The target is the endoribonuclease YbeY from Gammaproteobacteria.

Target sequence: MTELGVSVQRAGAGGGVPSTRLLKDWARAAWRAESRSADVVVRITGERESRRLNRDYRGKDRPTNVLSFASEPLPGIGDSHVGDLVICAPVVLREAAEQGKSPEAHWAHMVVHGMLHLQGHDHENDADAAAMEALETEILTGLGFPAPYADDETP

Starting binder sequence: PKRINLTGASQSKRYIRALARKMERRGVKELVFIIDADDATPDFRAFMRELEREFGFVTFEIRR

Here is the predicted structure of the unmutated complex.
Amino acid sequence: MTELGVSVQRAGAGGGVPSTRLLKDWARAAWRAESRSADVVVRITGERESRRLNRDYRGKDRPTNVLSFASEPLPGIGDSHVGDLVICAPVVLREAAEQGKSPEAHWAHMVVHGMLHLQGHDHENDADAAAMEALETEILTGLGFPAPYADDETP
Amino acid sequence: PKRINLTGASQSKRYIRALARKMERRGVKELVFIIDADDATPDFRAFMRELEREFGFVTFEIRR
Repeated sequence: MTELGVSVQRAGAGGGVPSTRLLKDWARAAWRAESRSADVVVRITGERESRRLNRDYRGKDRPTNVLSFASEPLPGIGDSHVGDLVICAPVVLREAAEQGKSPEAHWAHMVVHGMLHLQGHDHENDADAAAMEALETEILTGLGFPAPYADDETP
Repeated sequence: PKRINLTGASQSKRYIRALARKMERRGVKELVFIIDADDATPDFRAFMRELEREFGFVTFEIRR
């Protein structure tokens, strides 16, 4: 009943990008709406496109790890398109190395993070951030990854 | 020193604190977090100062 269609687009060659199956599994694990058919695009891209989109839509002329472009549902019509994630593979890989994370764990975190943003979660204040981060942790640990904030609670 | 660029999804206060603790446990003696200037709001700068007080080995660098 709670079914998410995921279309994966690959805008460039490069190693270190997860399989299409993994990307779809992670996006579906982060889908929280229960009773409607929906679809999302997950676009894997490079620094040039990420920078252009970040500049054009966020006013920041640099690449970033994930951009979320939500679609607005139309009242009275079953809106099937939730939005698009645009994930910059070189940035994700560099961050995983810098942060001492497995690439797969960092990729999953970026997909889950972006999916929650598409569903209206945010972290613009501390309370909203805590709620979203709790959801991210629940989803990622349920997928078998370490909690991304695990050391936040360590003495 | 160890350098970590913080962009987008990685700019959560809880995430950054967790990274600092992780690097401390791994024996990192100097850690520099790099933040772009237009992400360094007054609220985030207060957090930066708090974290530098909490972790003596941590410095924030604001990149233009």

Both the structures and the binding effects described here are computed, with the effects predicted by scoring model-generated interfaces; nothing was measured.

## Mutant 1: positions 4 and 39

Two changes were made to the starting binder, the first parent sequence: isoleucine 4 to tyrosine, in strand 1, and aspartate 39 to asparagine, in a loop. The predicted effect was strongly negative, and the parent sequence was kept. In the parent, Ile4 packed against the target's Glu98, while Asp39 formed salt bridges with the target's Lys60 and Arg62. The mutant gave no reliable placement on the target, so its new contacts cannot be read. Asparagine has no charge to offer the two basic target residues, which may have contributed, but the pair does not show which change did the harm.

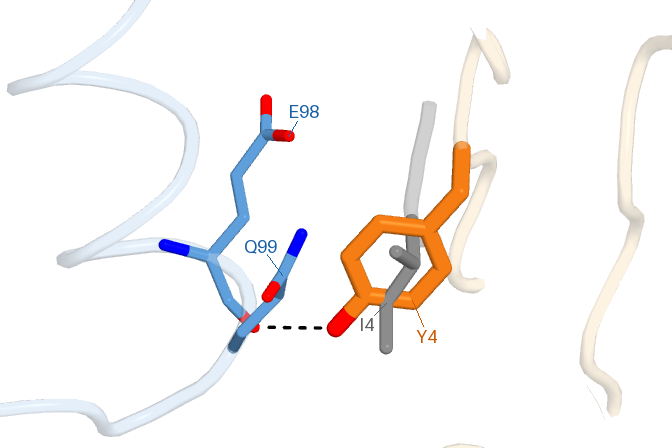
Isoleucine 4 to tyrosine in the binder, with the old side chain in gray, the new one in orange, and the target's Glu98 and Gln99 in blue. These views use one predicted model apiece and draw its polar contacts as dashes; the text follows the consensus of the predictions, so the two can differ.

## Mutant 2: position 19

Leucine 19 to valine was a single change in helix 1 of the binder. The mutant ranked lower than the parent sequence and was not carried forward. Leu19 had rested against the target's Gln99; Val19 made no lasting contact with the target. Lys22, one turn further along the helix, also lost its hydrogen bond to the backbone of the target's Gly100. The likeliest reason is size: valine is shorter than leucine and seems not to reach Gln99.

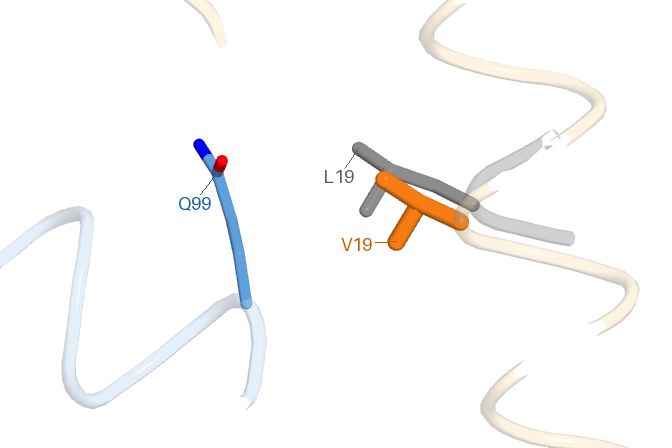
Leucine 19 to valine in the binder, beside the target's Gln99.

## Mutant 3: position 9

The change was alanine 9 to tyrosine, in the loop between strand 1 and helix 1. The modelled interface deteriorated greatly, and alanine stayed. Ala9 had made a hydrogen bond through its own backbone to the target's Asn65 and had packed against the target's Met110 and His113. Tyr9 kept only the contact with His113, and the binder's Arg14 no longer packed on the target's Glu133. Tyrosine is far larger than alanine, and the loop probably could not keep its close position with so much added bulk.

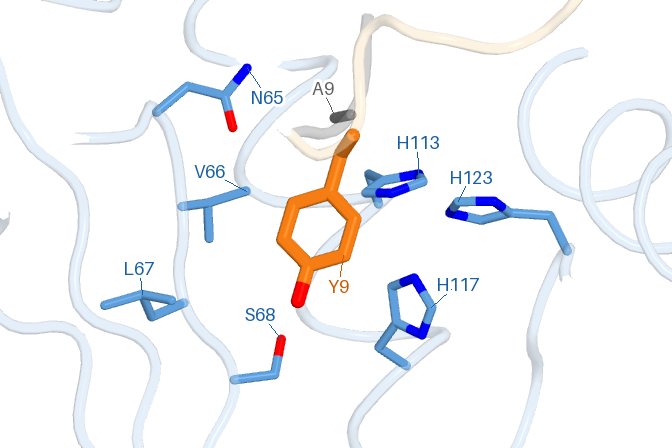
Alanine 9 to tyrosine in the binder, with the target's Asn65, Val66, Leu67, Ser68, His113, His117 and His123.

## Mutant 4: positions 25 and 36

This mutant combined arginine 25 to lysine, in helix 1, with aspartate 36 to glutamate, in strand 2. It ranked about level with the parent sequence, which was retained. Arg25 had formed a salt bridge with the target's Asp151; Lys25 packed against the target's Glu153 instead. Asp36 had both packed on the target's Arg62 and formed a salt bridge with it, and Glu36 kept only the packing. Both changes preserved the sign of the charge, which may be why so little changed overall, though two opposing effects could also have cancelled.

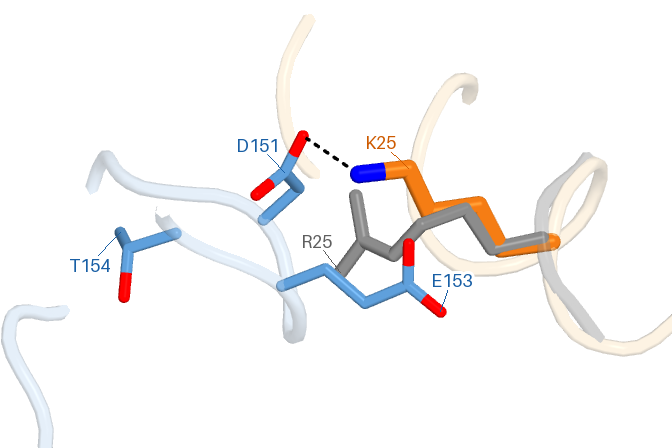
Arginine 25 to lysine in the binder, with the target's Asp151, Glu153 and Thr154.

## Mutant 5: position 10

Serine 10 to threonine was a single change in the loop just before helix 1. The predicted effect was positive, and threonine 10 entered the parent sequence. The contacts do not explain this result. Ser10 had made a hydrogen bond to the target's Gln99, whereas Thr10 had only loose contacts with the target's Asn65, Glu95, Gln99 and His106. Elsewhere, the binder's Arg25 lost its salt bridge with the target's Asp151. On contacts alone, a decline would have seemed more likely.

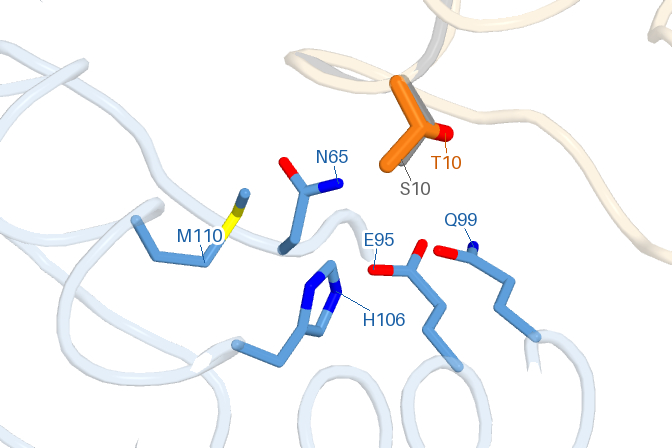
Serine 10 to threonine in the binder, with the target's Asn65, Glu95, Gln99, His106 and Met110.

## Mutant 6: positions 9, 14 and 23

Three changes were made together: alanine 9 to tyrosine in the loop, and arginine 14 to asparagine and methionine 23 to threonine in helix 1. The mutant ranked far lower, and none of them was kept. Tyr9 touched more of the target than Ala9 had, reaching Val66, His109, Met110 and His113, but the backbone hydrogen bond to the target's Asn65 was gone. Arg14 had packed on the target's Glu133 and Tyr149 and formed a salt bridge with Glu133; Asn14 kept a hydrogen bond and packing at Glu133 only. Met23 had packed on the target's Gln99, and Thr23 had no stable contact. Tyrosine 9 had also fared badly alone, so its bulk is a plausible contributor, but the shares of the other two remain unknown.

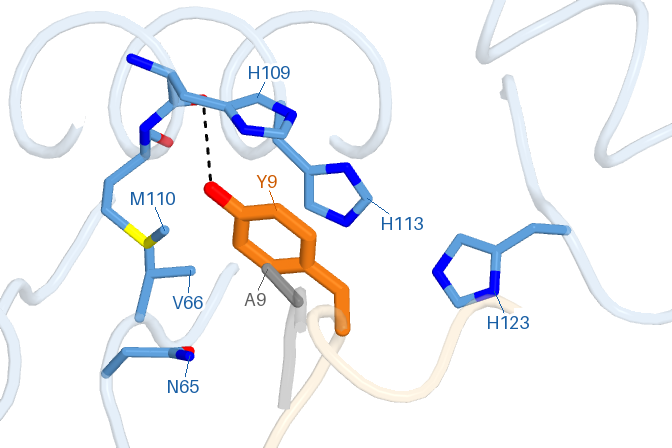
Alanine 9 to tyrosine in the binder, with the target's Asn65, Val66, His109, Met110, His113 and His123.

## Mutant 7: positions 7, 9 and 23

The changes were threonine 7 to isoleucine and alanine 9 to phenylalanine, both in the loop, and methionine 23 to phenylalanine in helix 1. The predicted effect was strongly negative, leaving the parent sequence as it was. Thr7 had made a hydrogen bond to the target's Thr64 and another, through its backbone, to the target's Asn65; Ile7 only packed on the target's Arg62. Phe9 packed on the target's Asn65, Val66, Met110 and His113 but lost the backbone hydrogen bond to Asn65. Phe23 still packed on the target's Gln99, as Met23 had. The binder's Asn5 and Asp38 also lost their polar contacts with the target's Glu98 and Arg62. Isoleucine cannot replace threonine's side-chain hydrogen bond, which may be part of the cost, though the three changes cannot be separated.

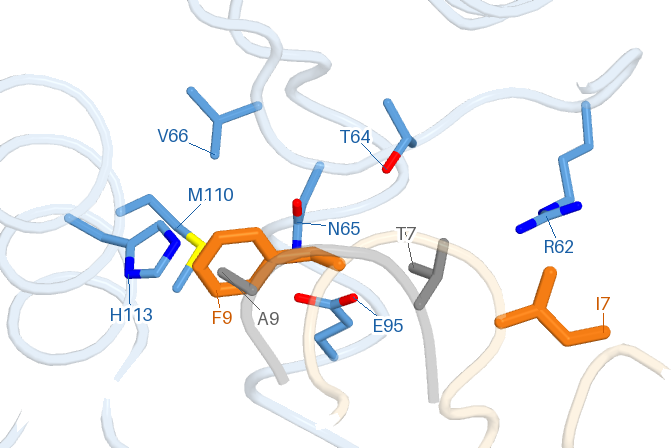
Threonine 7 to isoleucine and alanine 9 to phenylalanine in the binder, with the target's Arg62, Thr64, Asn65, Val66, Glu95, Met110 and His113.

## Mutant 8: position 22

Lysine 22 to arginine was tested alone in helix 1. The modelled interface deteriorated, and lysine was kept. Lys22 had formed hydrogen bonds to the backbone of the target's Gln99 and Gly100. Arg22 instead made scattered, weak contacts with the target's Gln99, Lys101, Pro148, Ala150, Asp151 and Glu153. New packing by the binder's Ile4, Thr7 and Arg26 did not make up for this. The positive charge was unchanged, so the loss of those specific hydrogen bonds is the more likely reason.

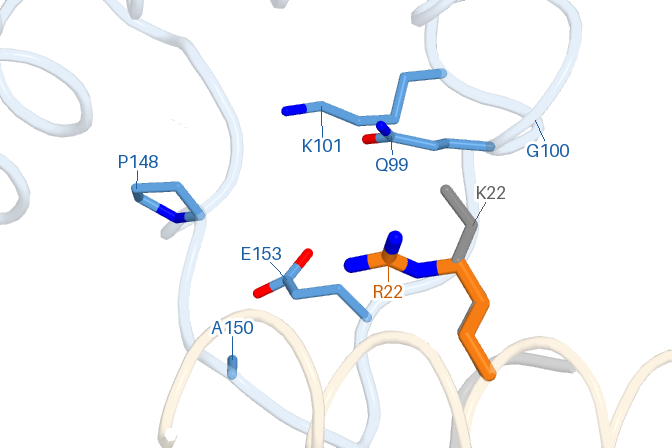
Lysine 22 to arginine in the binder, with the target's Gln99, Gly100, Lys101, Pro148, Ala150 and Glu153.

## Mutant 9: positions 15 and 23

Tyrosine 15 to glutamine and methionine 23 to asparagine were changed together, both in helix 1. The mutant ranked far below the parent sequence and was set aside. Tyr15 had been one of the binder's most connected residues, with hydrogen bonds to the target's Gln99 and Lys101 and packing on Gln99, His109, Pro148 and Tyr149. Met23 had packed on Gln99. The model could not place the mutant with confidence, so no replacement contacts can be described. Glutamine lacks an aromatic ring, a probable handicap at position 15, but asparagine 23 may share the blame.

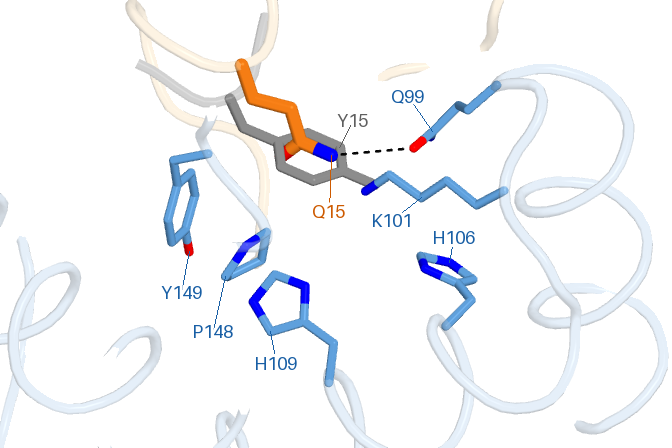
Tyrosine 15 to glutamine in the binder, with the target's Gln99, Lys101, His106, His109, Pro148 and Tyr149.

## Mutant 10: position 15

Here tyrosine 15 to tryptophan was the only change. The predicted effect was again strongly negative, and tyrosine stayed in the parent sequence. The same set of contacts was at stake: hydrogen bonds to the target's Gln99 and Lys101, and packing on Gln99, His109, Pro148 and Tyr149. The binding pose was once more too uncertain to interpret. Tryptophan is aromatic, so a ring alone appears not to be enough; its greater size, or the loss of tyrosine's hydroxyl group, may be responsible.

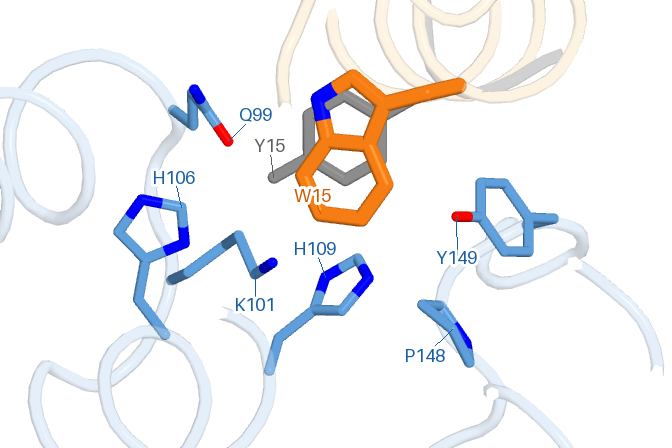
Tyrosine 15 to tryptophan in the binder, with the target's Gln99, Lys101, His106, His109, Pro148 and Tyr149.

## Mutant 11: positions 9 and 22

The changes were alanine 9 to histidine, in the loop, and lysine 22 to glutamate, in helix 1. The modelled interface deteriorated greatly, and both were dropped. The binder moved on the target, so many contacts changed at once. His9 packed on the target's Asn65 but lost Met110, His113 and the backbone hydrogen bond. Glu22 had no stable contact in place of lysine's hydrogen bonds to the backbone of Gln99 and Gly100. The binder's Asn5 and Thr7 lost hydrogen bonds to the target too, while its Asp36 gained a salt bridge with the target's Lys60. Histidine is another side chain larger than alanine at position 9, which may have helped to displace the loop, but the reversed charge at position 22 is an equally open possibility.

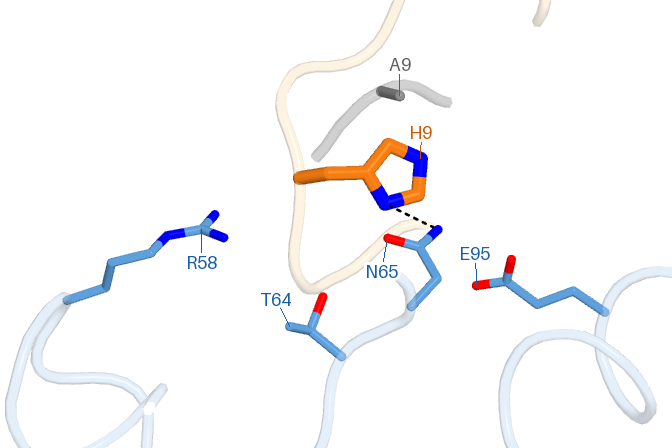
Alanine 9 to histidine in the binder, with the old binder laid onto the new pose and the target's Arg58, Thr64, Asn65 and Glu95 shown.

## Mutant 12: positions 2, 5 and 36

Three changes were combined: lysine 2 to histidine and asparagine 5 to histidine, both in strand 1, and aspartate 36 to serine in strand 2. The mutant ranked higher, and all three joined the parent sequence. His2 kept the hydrogen bond to the backbone of the target's Glu98 but lost lysine's packing there. His5 kept both of asparagine's hydrogen bonds to Glu98, one from the backbone and one from the side chain, and added packing. Ser36 replaced a salt bridge to the target's Arg62 with a hydrogen bond and still packed on it. The binder's Arg25 also regained its salt bridge with the target's Asp151. Histidine's larger side chain may help position 5 cover Glu98, but the gain belongs to the set.

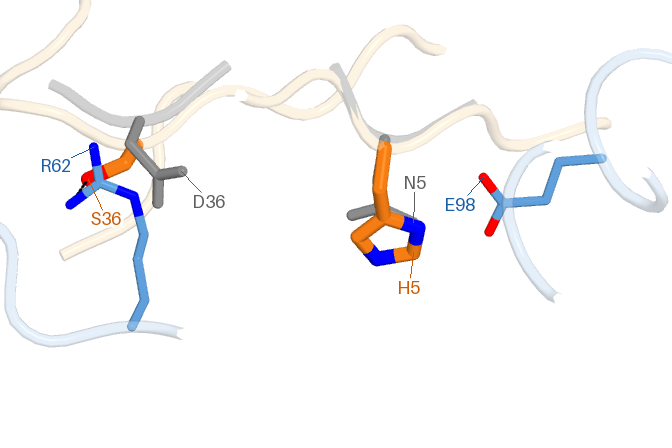
Asparagine 5 to histidine and aspartate 36 to serine in the binder, with the target's Arg62 and Glu98.

## Mutant 13: positions 11 and 22

Glutamine 11 to leucine, in the loop, was paired with lysine 22 to arginine, in helix 1. The predicted effect was positive, and both changes were adopted. Neither residue at position 11 had a stable contact with the target. Arg22 again gave up lysine's backbone hydrogen bonds for loose contacts, this time with the target's Gln99, Lys101 and Asp152. Elsewhere, the binder's Arg14 packed on the target's Ala130, and its Arg21 formed a salt bridge with the target's Asp151. These gains may have helped, but the direct contacts at the changed positions do not explain the result. Arginine 22 had ranked lower when tested alone in an earlier parent, so its effect seems to depend on the surrounding sequence.

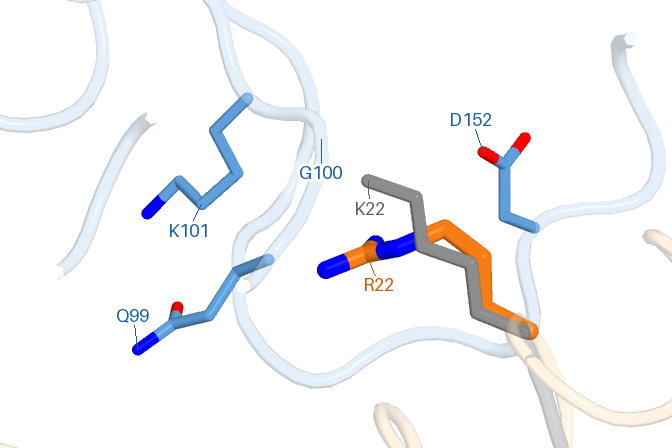
Lysine 22 to arginine in the binder, with the target's Gln99, Gly100, Lys101 and Asp152.

## Mutant 14: position 8

Glycine 8 to lysine was a single change in the loop. The mutant ranked lower than the parent sequence, and glycine was retained. Gly8 had made a hydrogen bond through its backbone to the target's Thr64. Lys8 packed on Thr64 without that bond and brought its positive charge close to the target's Arg58. The binder's Arg14 also lost its packing on the target's Ala130. Repulsion between the like charges is a reasonable explanation for at least part of the decline.

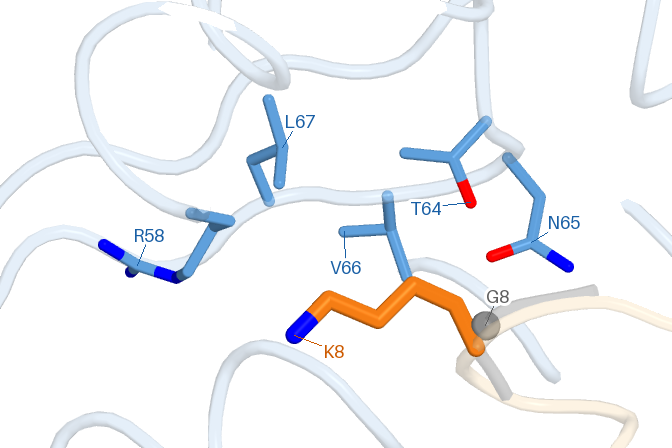
Glycine 8 to lysine in the binder, with the target's Arg58, Thr64, Asn65, Val66 and Leu67.

## Mutant 15: position 36

Serine 36 to aspartate restored the original residue in strand 2. The predicted effect was close to neutral, and serine stayed in the parent sequence. Asp36 recovered the salt bridge with the target's Arg62 in place of serine's hydrogen bond, and both residues packed on it. The binder's Arg25 gained packing on the target's Asp151, while His5 lost its packing on the target's Glu98. Either a charged or a small polar side chain appears able to satisfy Arg62 here.

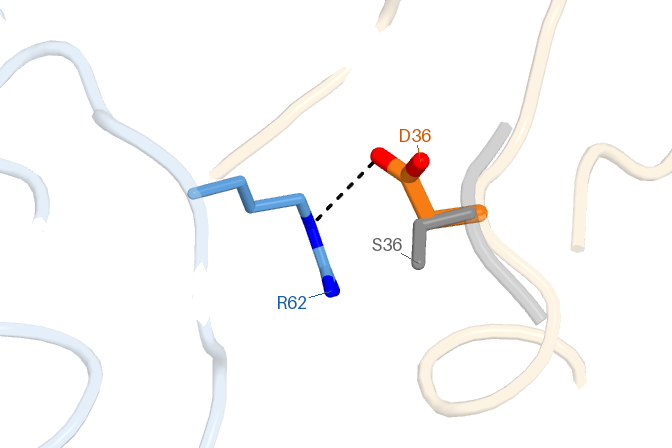
Serine 36 to aspartate in the binder, beside the target's Arg62.

## Mutant 16: position 4

Isoleucine 4 to valine was a single change in strand 1. The mutant ranked about the same as the parent sequence, so isoleucine was kept. Ile4 had packed on the target's Glu98 and Gln99; Val4 held on to Glu98 only. The binder's Arg14 also lost its packing on the target's Ala130. Valine is slightly smaller but just as greasy, which may be why the change was tolerated.

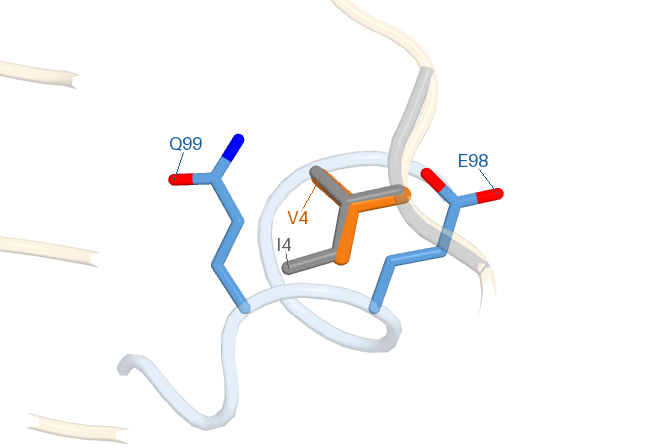
Isoleucine 4 to valine in the binder, with the target's Glu98 and Gln99.

## Mutant 17: positions 5 and 9

The changes were histidine 5 to tyrosine, in strand 1, and alanine 9 to leucine, in the loop. The modelled interface deteriorated, and neither was carried forward. Tyr5 kept the backbone hydrogen bond to the target's Glu98 but lost histidine's side-chain hydrogen bond and packing. Leu9 kept every contact of Ala9, including the backbone hydrogen bond to the target's Asn65, and added packing on His109. The binder's Tyr15 and Asp38 lost packing on the target's Pro148 and Lys60. The lost polar contact at Glu98 may account for some of the decline, though leucine 9 could also have contributed.

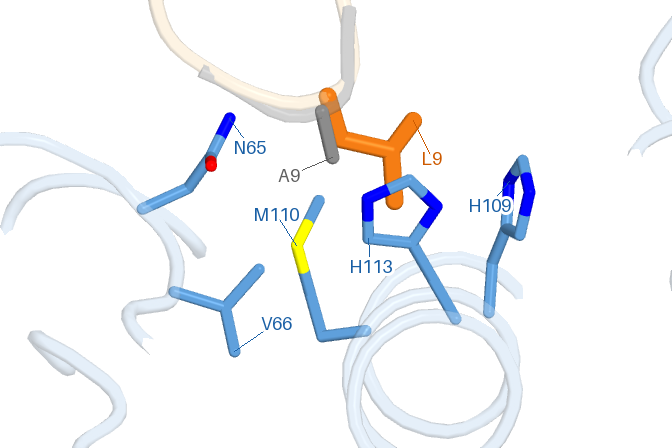
Alanine 9 to leucine in the binder, with the target's Asn65, Val66, His109, Met110 and His113.

## Final design

Mutant 13 remained the highest-ranked sequence. It differs from the starting binder by histidine 2, histidine 5, threonine 10, leucine 11, arginine 22 and serine 36. It ranked far above the start, and its modelled interface is confident.

Final binder sequence: PHRIHLTGATLSKRYIRALARRMERRGVKELVFIISADDATPDFRAFMRELEREFGFVTFEIRR

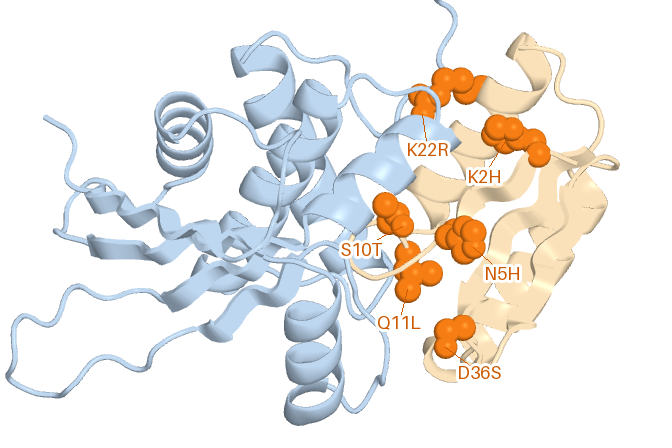
The whole final complex, with the target in pale blue, the binder in pale orange, and the side chains that differ from the start as orange spheres.

## What this target wants from a binder

The predictions favor tyrosine at binder position 15, where it meets the target's Gln99, Lys101, His109, Pro148 and Tyr149. Tryptophan alone ranked far lower, and so did glutamine in a pair. Leucine suits position 19, against Gln99, better than valine. Position 4 accepts isoleucine or valine; tyrosine appeared there only in a poor pair.

The loop before helix 1 favors compact residues. Alanine 9 is best left alone: tyrosine failed by itself, and phenylalanine, histidine and leucine all appeared in mutants that ranked lower, even when they touched more of the target. Glycine 8 is preferred to lysine near the target's Arg58, and threonine 10 to serine, for reasons the contacts do not reveal.

Polar side chains suit the edges. Histidine 5 is a promising partner for the target's Glu98, although it was only tested alongside other changes. At position 36, serine and aspartate serve the target's Arg62 about equally well. Acidic residues at positions 38 and 39 face the target's Lys60 and Arg62, but position 39 was tested only in a pair and position 38 not at all. Basic residues along helix 1 face the target's Asp126, Glu133 and Asp151. Position 22 depends on context: arginine ranked lower alone but higher alongside leucine 11.

What the predictions advise against is bulk at position 9, added positive charge beside Arg58, and replacement of Tyr15. They also caution against judging a change by its number of contacts. One feature still open to testing is the binder's Asp43, which lies close to the target's Asp126, a residue of like charge.